Engineer: What surface does this antibody Fv cover on its target, Mediator of RNA polymerase II transcription subunit 31 from Eremothecium gossypii?

The target sequence is: MSAKSSEPPFEPSSEGEQLPSRFEVELEFVQSLANIPYVTFLLTQHQIWQDPRFKAYLKYLEYWCEPPYTQFIVYPNCLFVLKLLNSFLDKAVENEDGILEGAEDLPKVIQMQGGEWMNQMVERWRG

The starting Fv is: VH: QITLKESGPTLVKPTQTLTLTCTFSGFSSRSGIRIASWIRQPPGKALEWLASIKYNDDKDYNPSLKSRLTVTKDTSKNQVVLTMTNMDPVDTATYYCARAYRSLFDYWGQGTLVTVSS VL: DIQMTQSPSSLSTSVGDRVTITCRASQDIMIFLAWYQQKPGKAPKLLIYDASSLQSGVASRFSGSGSGTDFTFTISSLQPEDVATYFCQQGESIPWTFGQGTKLEIK

Computed backbone of the complex, before any changes:
Amino acid sequence: MSAKSSEPPFEPSSEGEQLPSRFEVELEFVQSLANIPYVTFLLTQHQIWQDPRFKAYLKYLEYWCEPPYTQFIVYPNCLFVLKLLNSFLDKAVENEDGILEGAEDLPKVIQMQGGEWMNQMVERWRG
Amino acid sequence: QITLKESGPTLVKPTQTLTLTCTFSGFSSRSGIRIASWIRQPPGKALEWLASIKYNDDKDYNPSLKSRLTVTKDTSKNQVVLTMTNMDPVDTATYYCARAYRSLFDYWGQGTLVTVSS
Amino acid sequence: DIQMTQSPSSLSTSVGDRVTITCRASQDIMIFLAWYQQKPGKAPKLLIYDASSLQSGVASRFSGSGSGTDFTFTISSLQPEDVATYFCQQGESIPWTFGQGTKLEIK
Repeated sequence: MSAKSSEPPFEPSSEGEQLPSRFEVELEFVQSLANIPYVTFLLTQHQIWQDPRFKAYLKYLEYWCEPPYTQFIVYPNCLFVLKLLNSFLDKAVENEDGILEGAEDLPKVIQMQGGEWMNQMVERWRG
Repeated sequence: QITLKESGPTLVKPTQTLTLTCTFSGFSSRSGIRIASWIRQPPGKALEWLASIKYNDDKDYNPSLKSRLTVTKDTSKNQVVLTMTNMDPVDTATYYCARAYRSLFDYWGQGTLVTVSS
Repeated sequence: DIQMTQSPSSLSTSVGDRVTITCRASQDIMIFLAWYQQKPGKAPKLLIYDASSLQSGVASRFSGSGSGTDFTFTISSLQPEDVATYFCQQGESIPWTFGQGTKLEIK
């Protein structure tokens, strides 16, 4: 996956059987980060983390954390995971085997902390 | 097992430049030093991070001290060197080198006390 | 710079007691918090990383919890060898910053 533009896309396509719009693809992907098994799989894919364009893409997707894009997020823990991954990747280095140091701990931390972050989001919504 | 040891002068006069060397050993390919850092602790005070250097020669400095700090490495000697210019008595501290695990420090040298006085 | 505020600054308690130390960050650091133990004249020793992960070789009586800005470090049953100063440290953004420490003593 690579970003073709730095500008957030507009509303999703209303065209019937057309291919999904960029907006729809990016929304689906960012929300897939709520899937802990999927994130665990991504963290083991060394070639993805060696690609600076993938890192730039994850950073670019942080626009979903801002209005009006936040209103389309159904699984708000995906935004916690997105920010966590971007912060981790900013600081992580590969060991000599090409494996990111500390990546093996992240799925457990995401699972433990994601629930609390989601509860904090629900609290702010109500109040 | 990874060990780190600081070496350099223990007494420095004000305005002089401090040069400290960290020598590390005992690492394996998986536990090698990918990020080395310098941290100091004035007597009775909090730890203060100074600088880090990565295996690819990327460097980070504490912004409040950046103009006075230089960190370099010599991979063939397993050494990281900190240079700090224009020393002042307030810079009296124990200076540590450490291995960073991302931004967290999992192995530390024993530290060396550097006293800055006339 | 992210300010790290520890509480209490010192604590005196008995062997076997539960010890709780708190750390507050001046802004959200997600999970990127570490706890260190430092004995007099010695270098700090990493106990907890990523808020709640126990470093290899560290006794299970040590634990950490929290996320965001509020973090807690716990010793479930204090042992005589735990007399030390304990520090939190944020690893979210440069400069990496440390708490002032909590000095733990036995009555």

Analyst: It covers a helical face and an adjoining acidic loop. The light chain lies over target L84, S87, F88 and K91, while the heavy chain meets the loop around V93 and E101. Numbering is sequential along each chain, not by an antibody scheme. All structures and effects on binding are computed estimates, with no experimental test behind them.

Engineer: The first trial is heavy-chain S29Q. How does it fare?

Analyst: It ranks about level with the start, which remains the current lead. In this CDR-H1 position, serine and glutamine both only graze target E96, so the longer polar side chain adds no firm contact of its own.

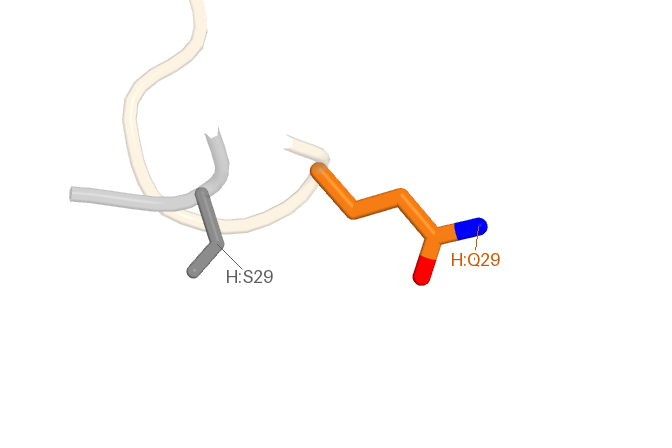
Heavy-chain S29Q, with the old binder laid onto the new pose, the old side chain gray and the new one orange; target residues, blue in close-ups, are too distant to appear. Each close-up shows one of several predicted models, with close polar atoms joined by dashes; the discussion ignores those that don't recur across predictions.

Engineer: What about heavy-chain I33P/light-chain M30I?

Analyst: The modelled interface improves, and this becomes the current lead. In CDR-L1, isoleucine keeps methionine's packing against target K83 and L84 and also reaches F80. Heavy-chain position 33 has no lasting target contact before or after. Elsewhere, hydrogen bonds appear from heavy-chain S29 to target E96 and from light-chain D28 to target W117. Proline may restrain CDR-H1, and isoleucine may fit the helix better, but neither can be credited alone.

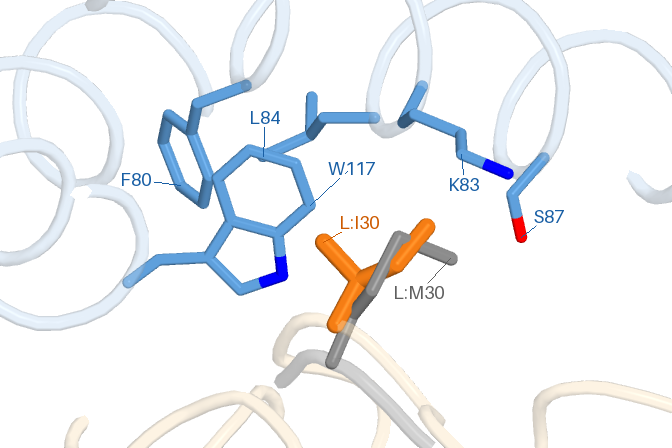
Light-chain M30I with target F80, K83, L84, S87 and W117.

Engineer: How does light-chain I30L compare?

Analyst: It scores about the same, so isoleucine stays. Leucine still rests against target K83 but exchanges F80 and L84 for W117. Moving the side chain's branch point seems to trade one set of hydrophobic contacts for a comparable one.

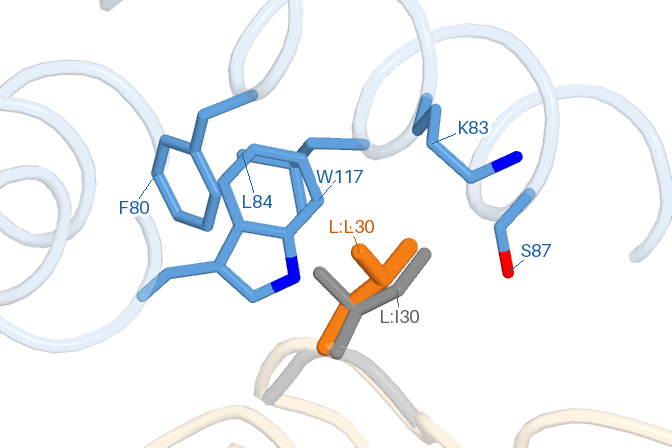
Light-chain I30L beside target F80, K83, L84 and W117.

Engineer: And heavy-chain D60Y, in CDR-H2?

Analyst: The ranking is essentially unchanged, and the current lead stands. Neither aspartate nor tyrosine engages the target consistently, so the added ring apparently has nothing there to bury itself against.

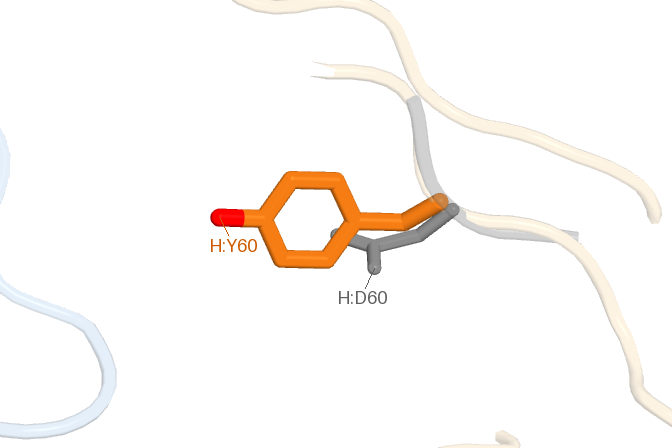
Heavy-chain D60Y, with no target residue near enough to draw.

Engineer: What does heavy-chain S29L do?

Analyst: It ranks worse and is dropped. In the current lead, this serine sits against target E96 and hydrogen-bonds to it. Leucine has no hydroxyl and loses the contact. Heavy-chain S31 picks up a bond to E96, but heavy-chain R34 loses its bond to the target E94 backbone. The likely cost is a disturbed polar fit with the loop. The earlier glutamine was polar, and it replaced a serine that had no such bond to lose.

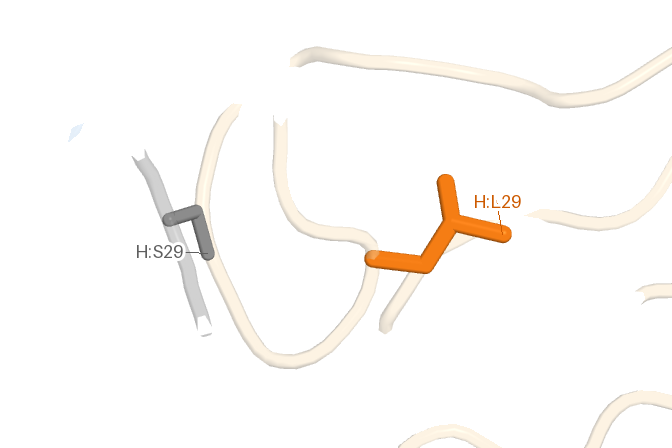
Heavy-chain S29L, with the old binder laid onto the new pose and no target residue in range.

Engineer: What happens with light-chain I30F/I31L?

Analyst: That is a large predicted loss, and both isoleucines stay. Phenylalanine retains target F80, K83 and L84 and adds W117, while leucine retains F80, L84 and V109 but gives up Q113. The hydrogen bonds from light-chain D28 to target W117 and heavy-chain S29 to target E96 disappear, although other heavy-chain residues bond to E96. Extra bulk and altered branching may shift how the Fv sits, but the contacts do not fully explain so large a drop or show which substitution causes it.

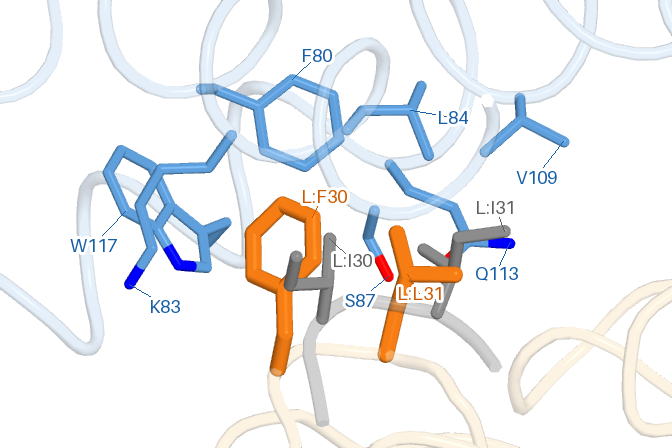
Light-chain I30F/I31L with target F80, K83, L84, V109, Q113 and W117.

Engineer: And light-chain I31V?

Analyst: It scores above the current lead and replaces it. Valine keeps isoleucine's branching next to the backbone with one carbon fewer. It still meets target F80, V109 and Q113, but no longer L84. Heavy-chain K54 regains contact with target V93, while light-chain D50 comes near the like-charged target D105. The contacts offer no clear cause, though a smaller side chain may let CDR-L1 settle more easily against the helices.

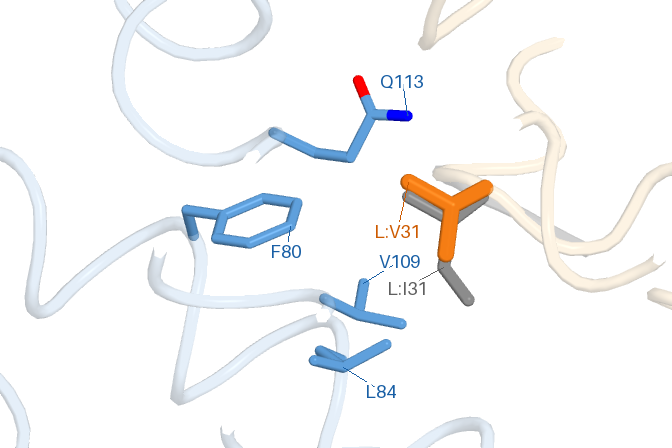
Light-chain I31V among target F80, L84, V109 and Q113.

Engineer: How does the trial of light-chain Y49R/W96D turn out?

Analyst: It is a tie by the score, and neither substitution is kept. At framework position 49, arginine turns tyrosine's packing against target D105 into a salt bridge. In CDR-L3, aspartate loses the contact that tryptophan makes with target K91. A gain and a loss may cancel, or both may matter little. Aspartate forms no steady salt bridge with that lysine, so opposite charges alone do not ensure a pairing.

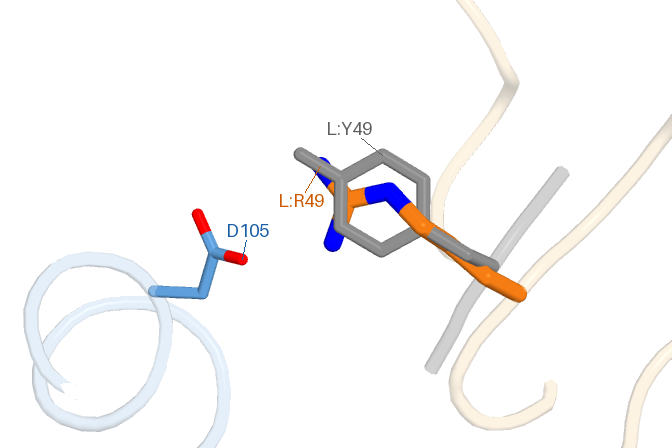
Light-chain Y49R with target D105.

Engineer: What about heavy-chain R102V, in CDR-H3?

Analyst: This is a predicted gain, and it is carried forward. Arginine lies against target F88; valine keeps that contact and adds K91. A compact hydrophobic group plausibly suits the aromatic ring and the hydrocarbon stem of the lysine, and removing a positive charge near K91 may also help.

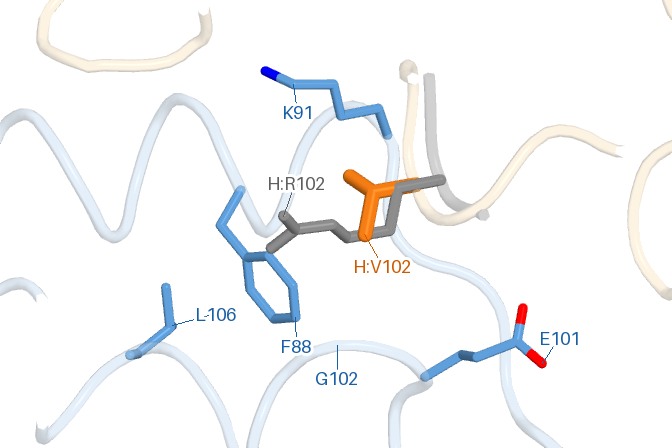
Heavy-chain R102V with target F88, K91, E101, G102 and L106.

Engineer: What comes of heavy-chain R34T/light-chain E92W?

Analyst: It scores far below the current lead and is discarded. Before the change, heavy-chain R34 hydrogen-bonds to the target E94 backbone and lies against N95 and E101. Light-chain E92 hydrogen-bonds to target S87 and holds K91 through a salt bridge and a backbone hydrogen bond. Afterward, the Fv cannot be placed reliably, so its new contacts are unknown. Threonine lacks arginine's reach and tryptophan lacks glutamate's charge, which suggests that at least one of the original residues anchors the complex.

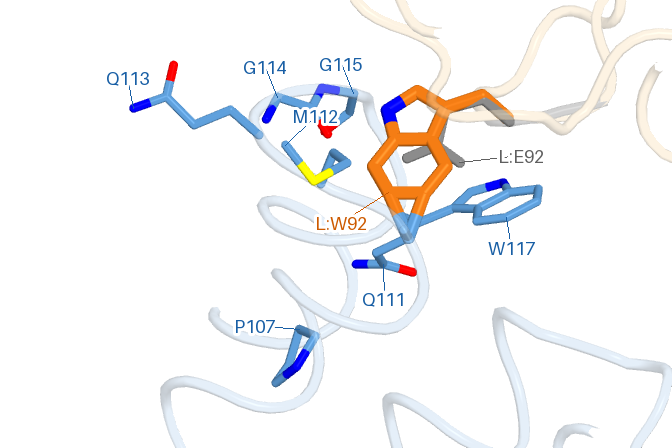
Light-chain E92W, with the old binder laid onto the new pose, near target P107, Q111, M112, Q113 and W117.

Engineer: And heavy-chain D58E?

Analyst: There is no appreciable predicted change, so aspartate remains. The substitution lengthens an acidic CDR-H2 side chain, but neither version keeps in touch with the target.

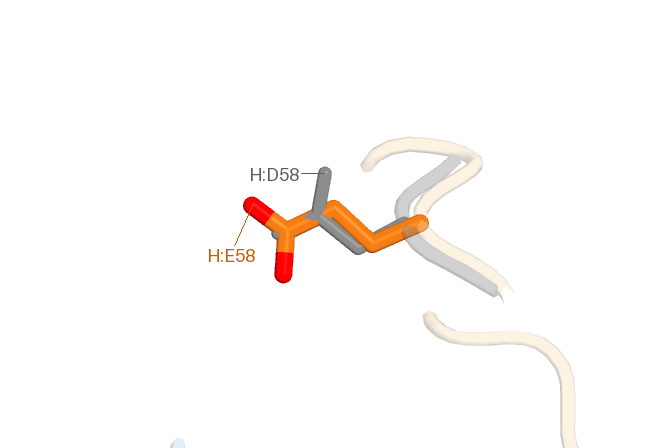
Heavy-chain D58E, with no target residue close enough to show.

Engineer: How does heavy-chain Y101G/light-chain I30L do?

Analyst: The modelled interface deteriorates, and the current lead holds. Heavy-chain Y101 lies against target E101 and G102 and hydrogen-bonds to E104, D105 and the G102 backbone. Glycine keeps none of this and may loosen CDR-H3. The light-chain leucine preserves contact with target F80, K83 and L84 and adds W117. Since I30L was neutral in an earlier design, the missing tyrosine is the likelier cause.

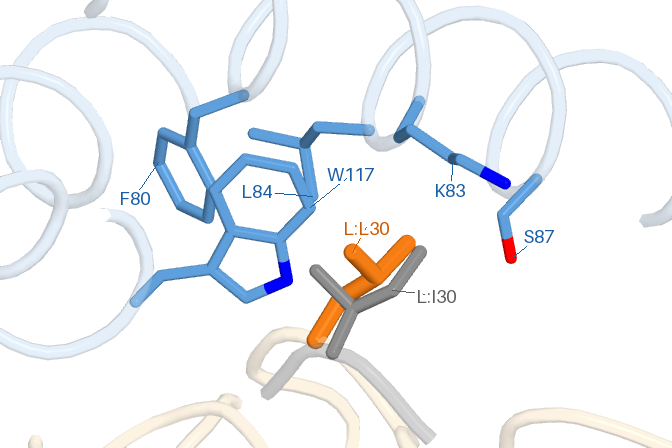
Light-chain I30L with target F80, K83, L84, S87 and W117.

Engineer: What does heavy-chain Y55F do?

Analyst: It ranks alongside the current lead, which keeps its tyrosine. Either ring in this CDR-H2 position rests on target V93, so the hydroxyl appears dispensable.

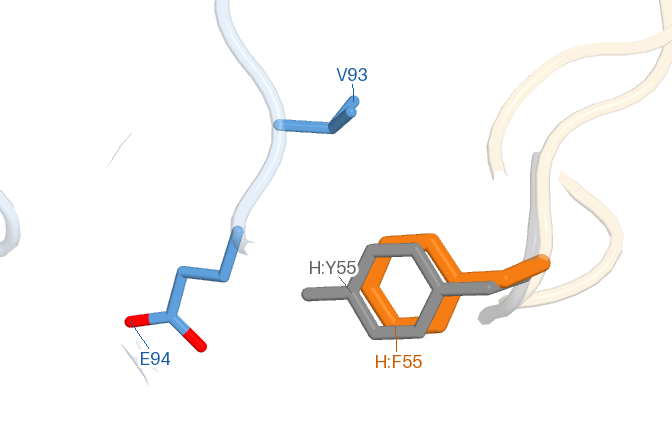
Heavy-chain Y55F beside target V93 and E94.

Engineer: And light-chain I30L alone, on the current lead?

Analyst: The score is about even, and isoleucine is retained. Here leucine touches only target K83, giving up F80 and L84, so the exact contacts of this position seem flexible. This trial also points more firmly to heavy-chain Y101G as the source of the loss when the two were paired.

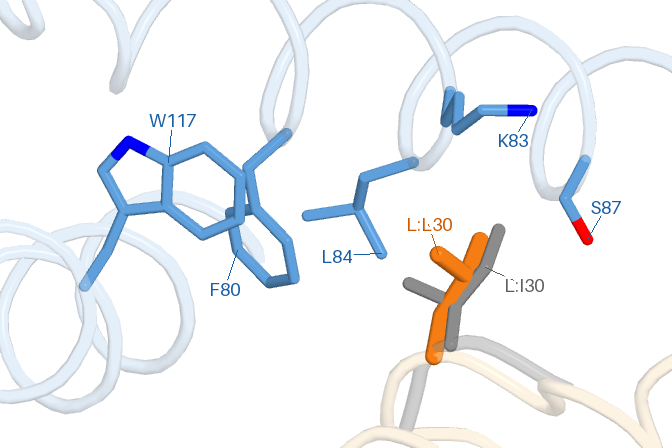
Light-chain I30L shown with target F80, K83, L84 and W117.

Engineer: Which design is best overall?

Analyst: The one carrying heavy-chain I33P/R102V and light-chain M30I/I31V. It ranks far better than the start, and its interface is predicted with confidence.

Its sequence is: VH: QITLKESGPTLVKPTQTLTLTCTFSGFSSRSGPRIASWIRQPPGKALEWLASIKYNDDKDYNPSLKSRLTVTKDTSKNQVVLTMTNMDPVDTATYYCARAYVSLFDYWGQGTLVTVSS VL: DIQMTQSPSSLSTSVGDRVTITCRASQDIIVFLAWYQQKPGKAPKLLIYDASSLQSGVASRFSGSGSGTDFTFTISSLQPEDVATYFCQQGESIPWTFGQGTKLEIK

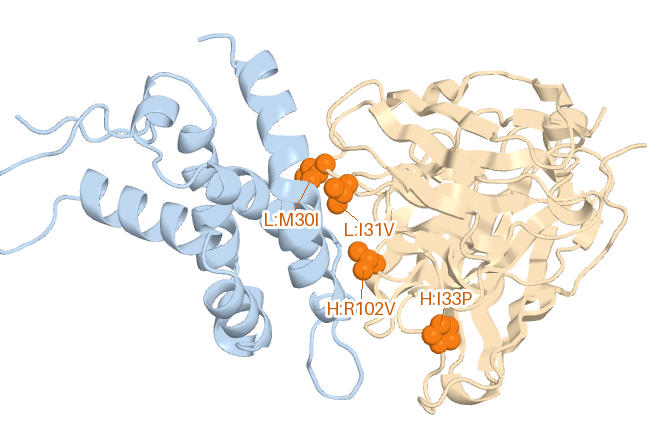
The whole final complex, with the target pale blue, the binder pale orange and the side chains that differ from the start as orange spheres.

Engineer: So what does this target want from a binder?

Analyst: On the helices, the predictions favor compact hydrophobic side chains: isoleucine or leucine at light-chain 30 beside target K83, valine at light-chain 31 against F80 and V109, and valine at heavy-chain 102 against F88 and K91. Light-chain F32 covers the same face, though it is never varied. Heavy-chain 55 accepts tyrosine or phenylalanine over target V93, and heavy-chain P33 is retained without separate evidence of its value.

Around that packing, they favor keeping the polar partners: heavy-chain S29 for target E96, heavy-chain R34 for the E94 backbone, heavy-chain Y101 for the stretch from E101 to D105, and light-chain E92 for S87 and K91. They disfavor leucine at heavy-chain 29, glycine at heavy-chain 101, the bulkier light-chain F30/L31 pair, and replacing heavy-chain R34 and light-chain E92 together with threonine and tryptophan. The substitutions at heavy-chain 58 and 60, which make no lasting target contact, bring no predicted benefit.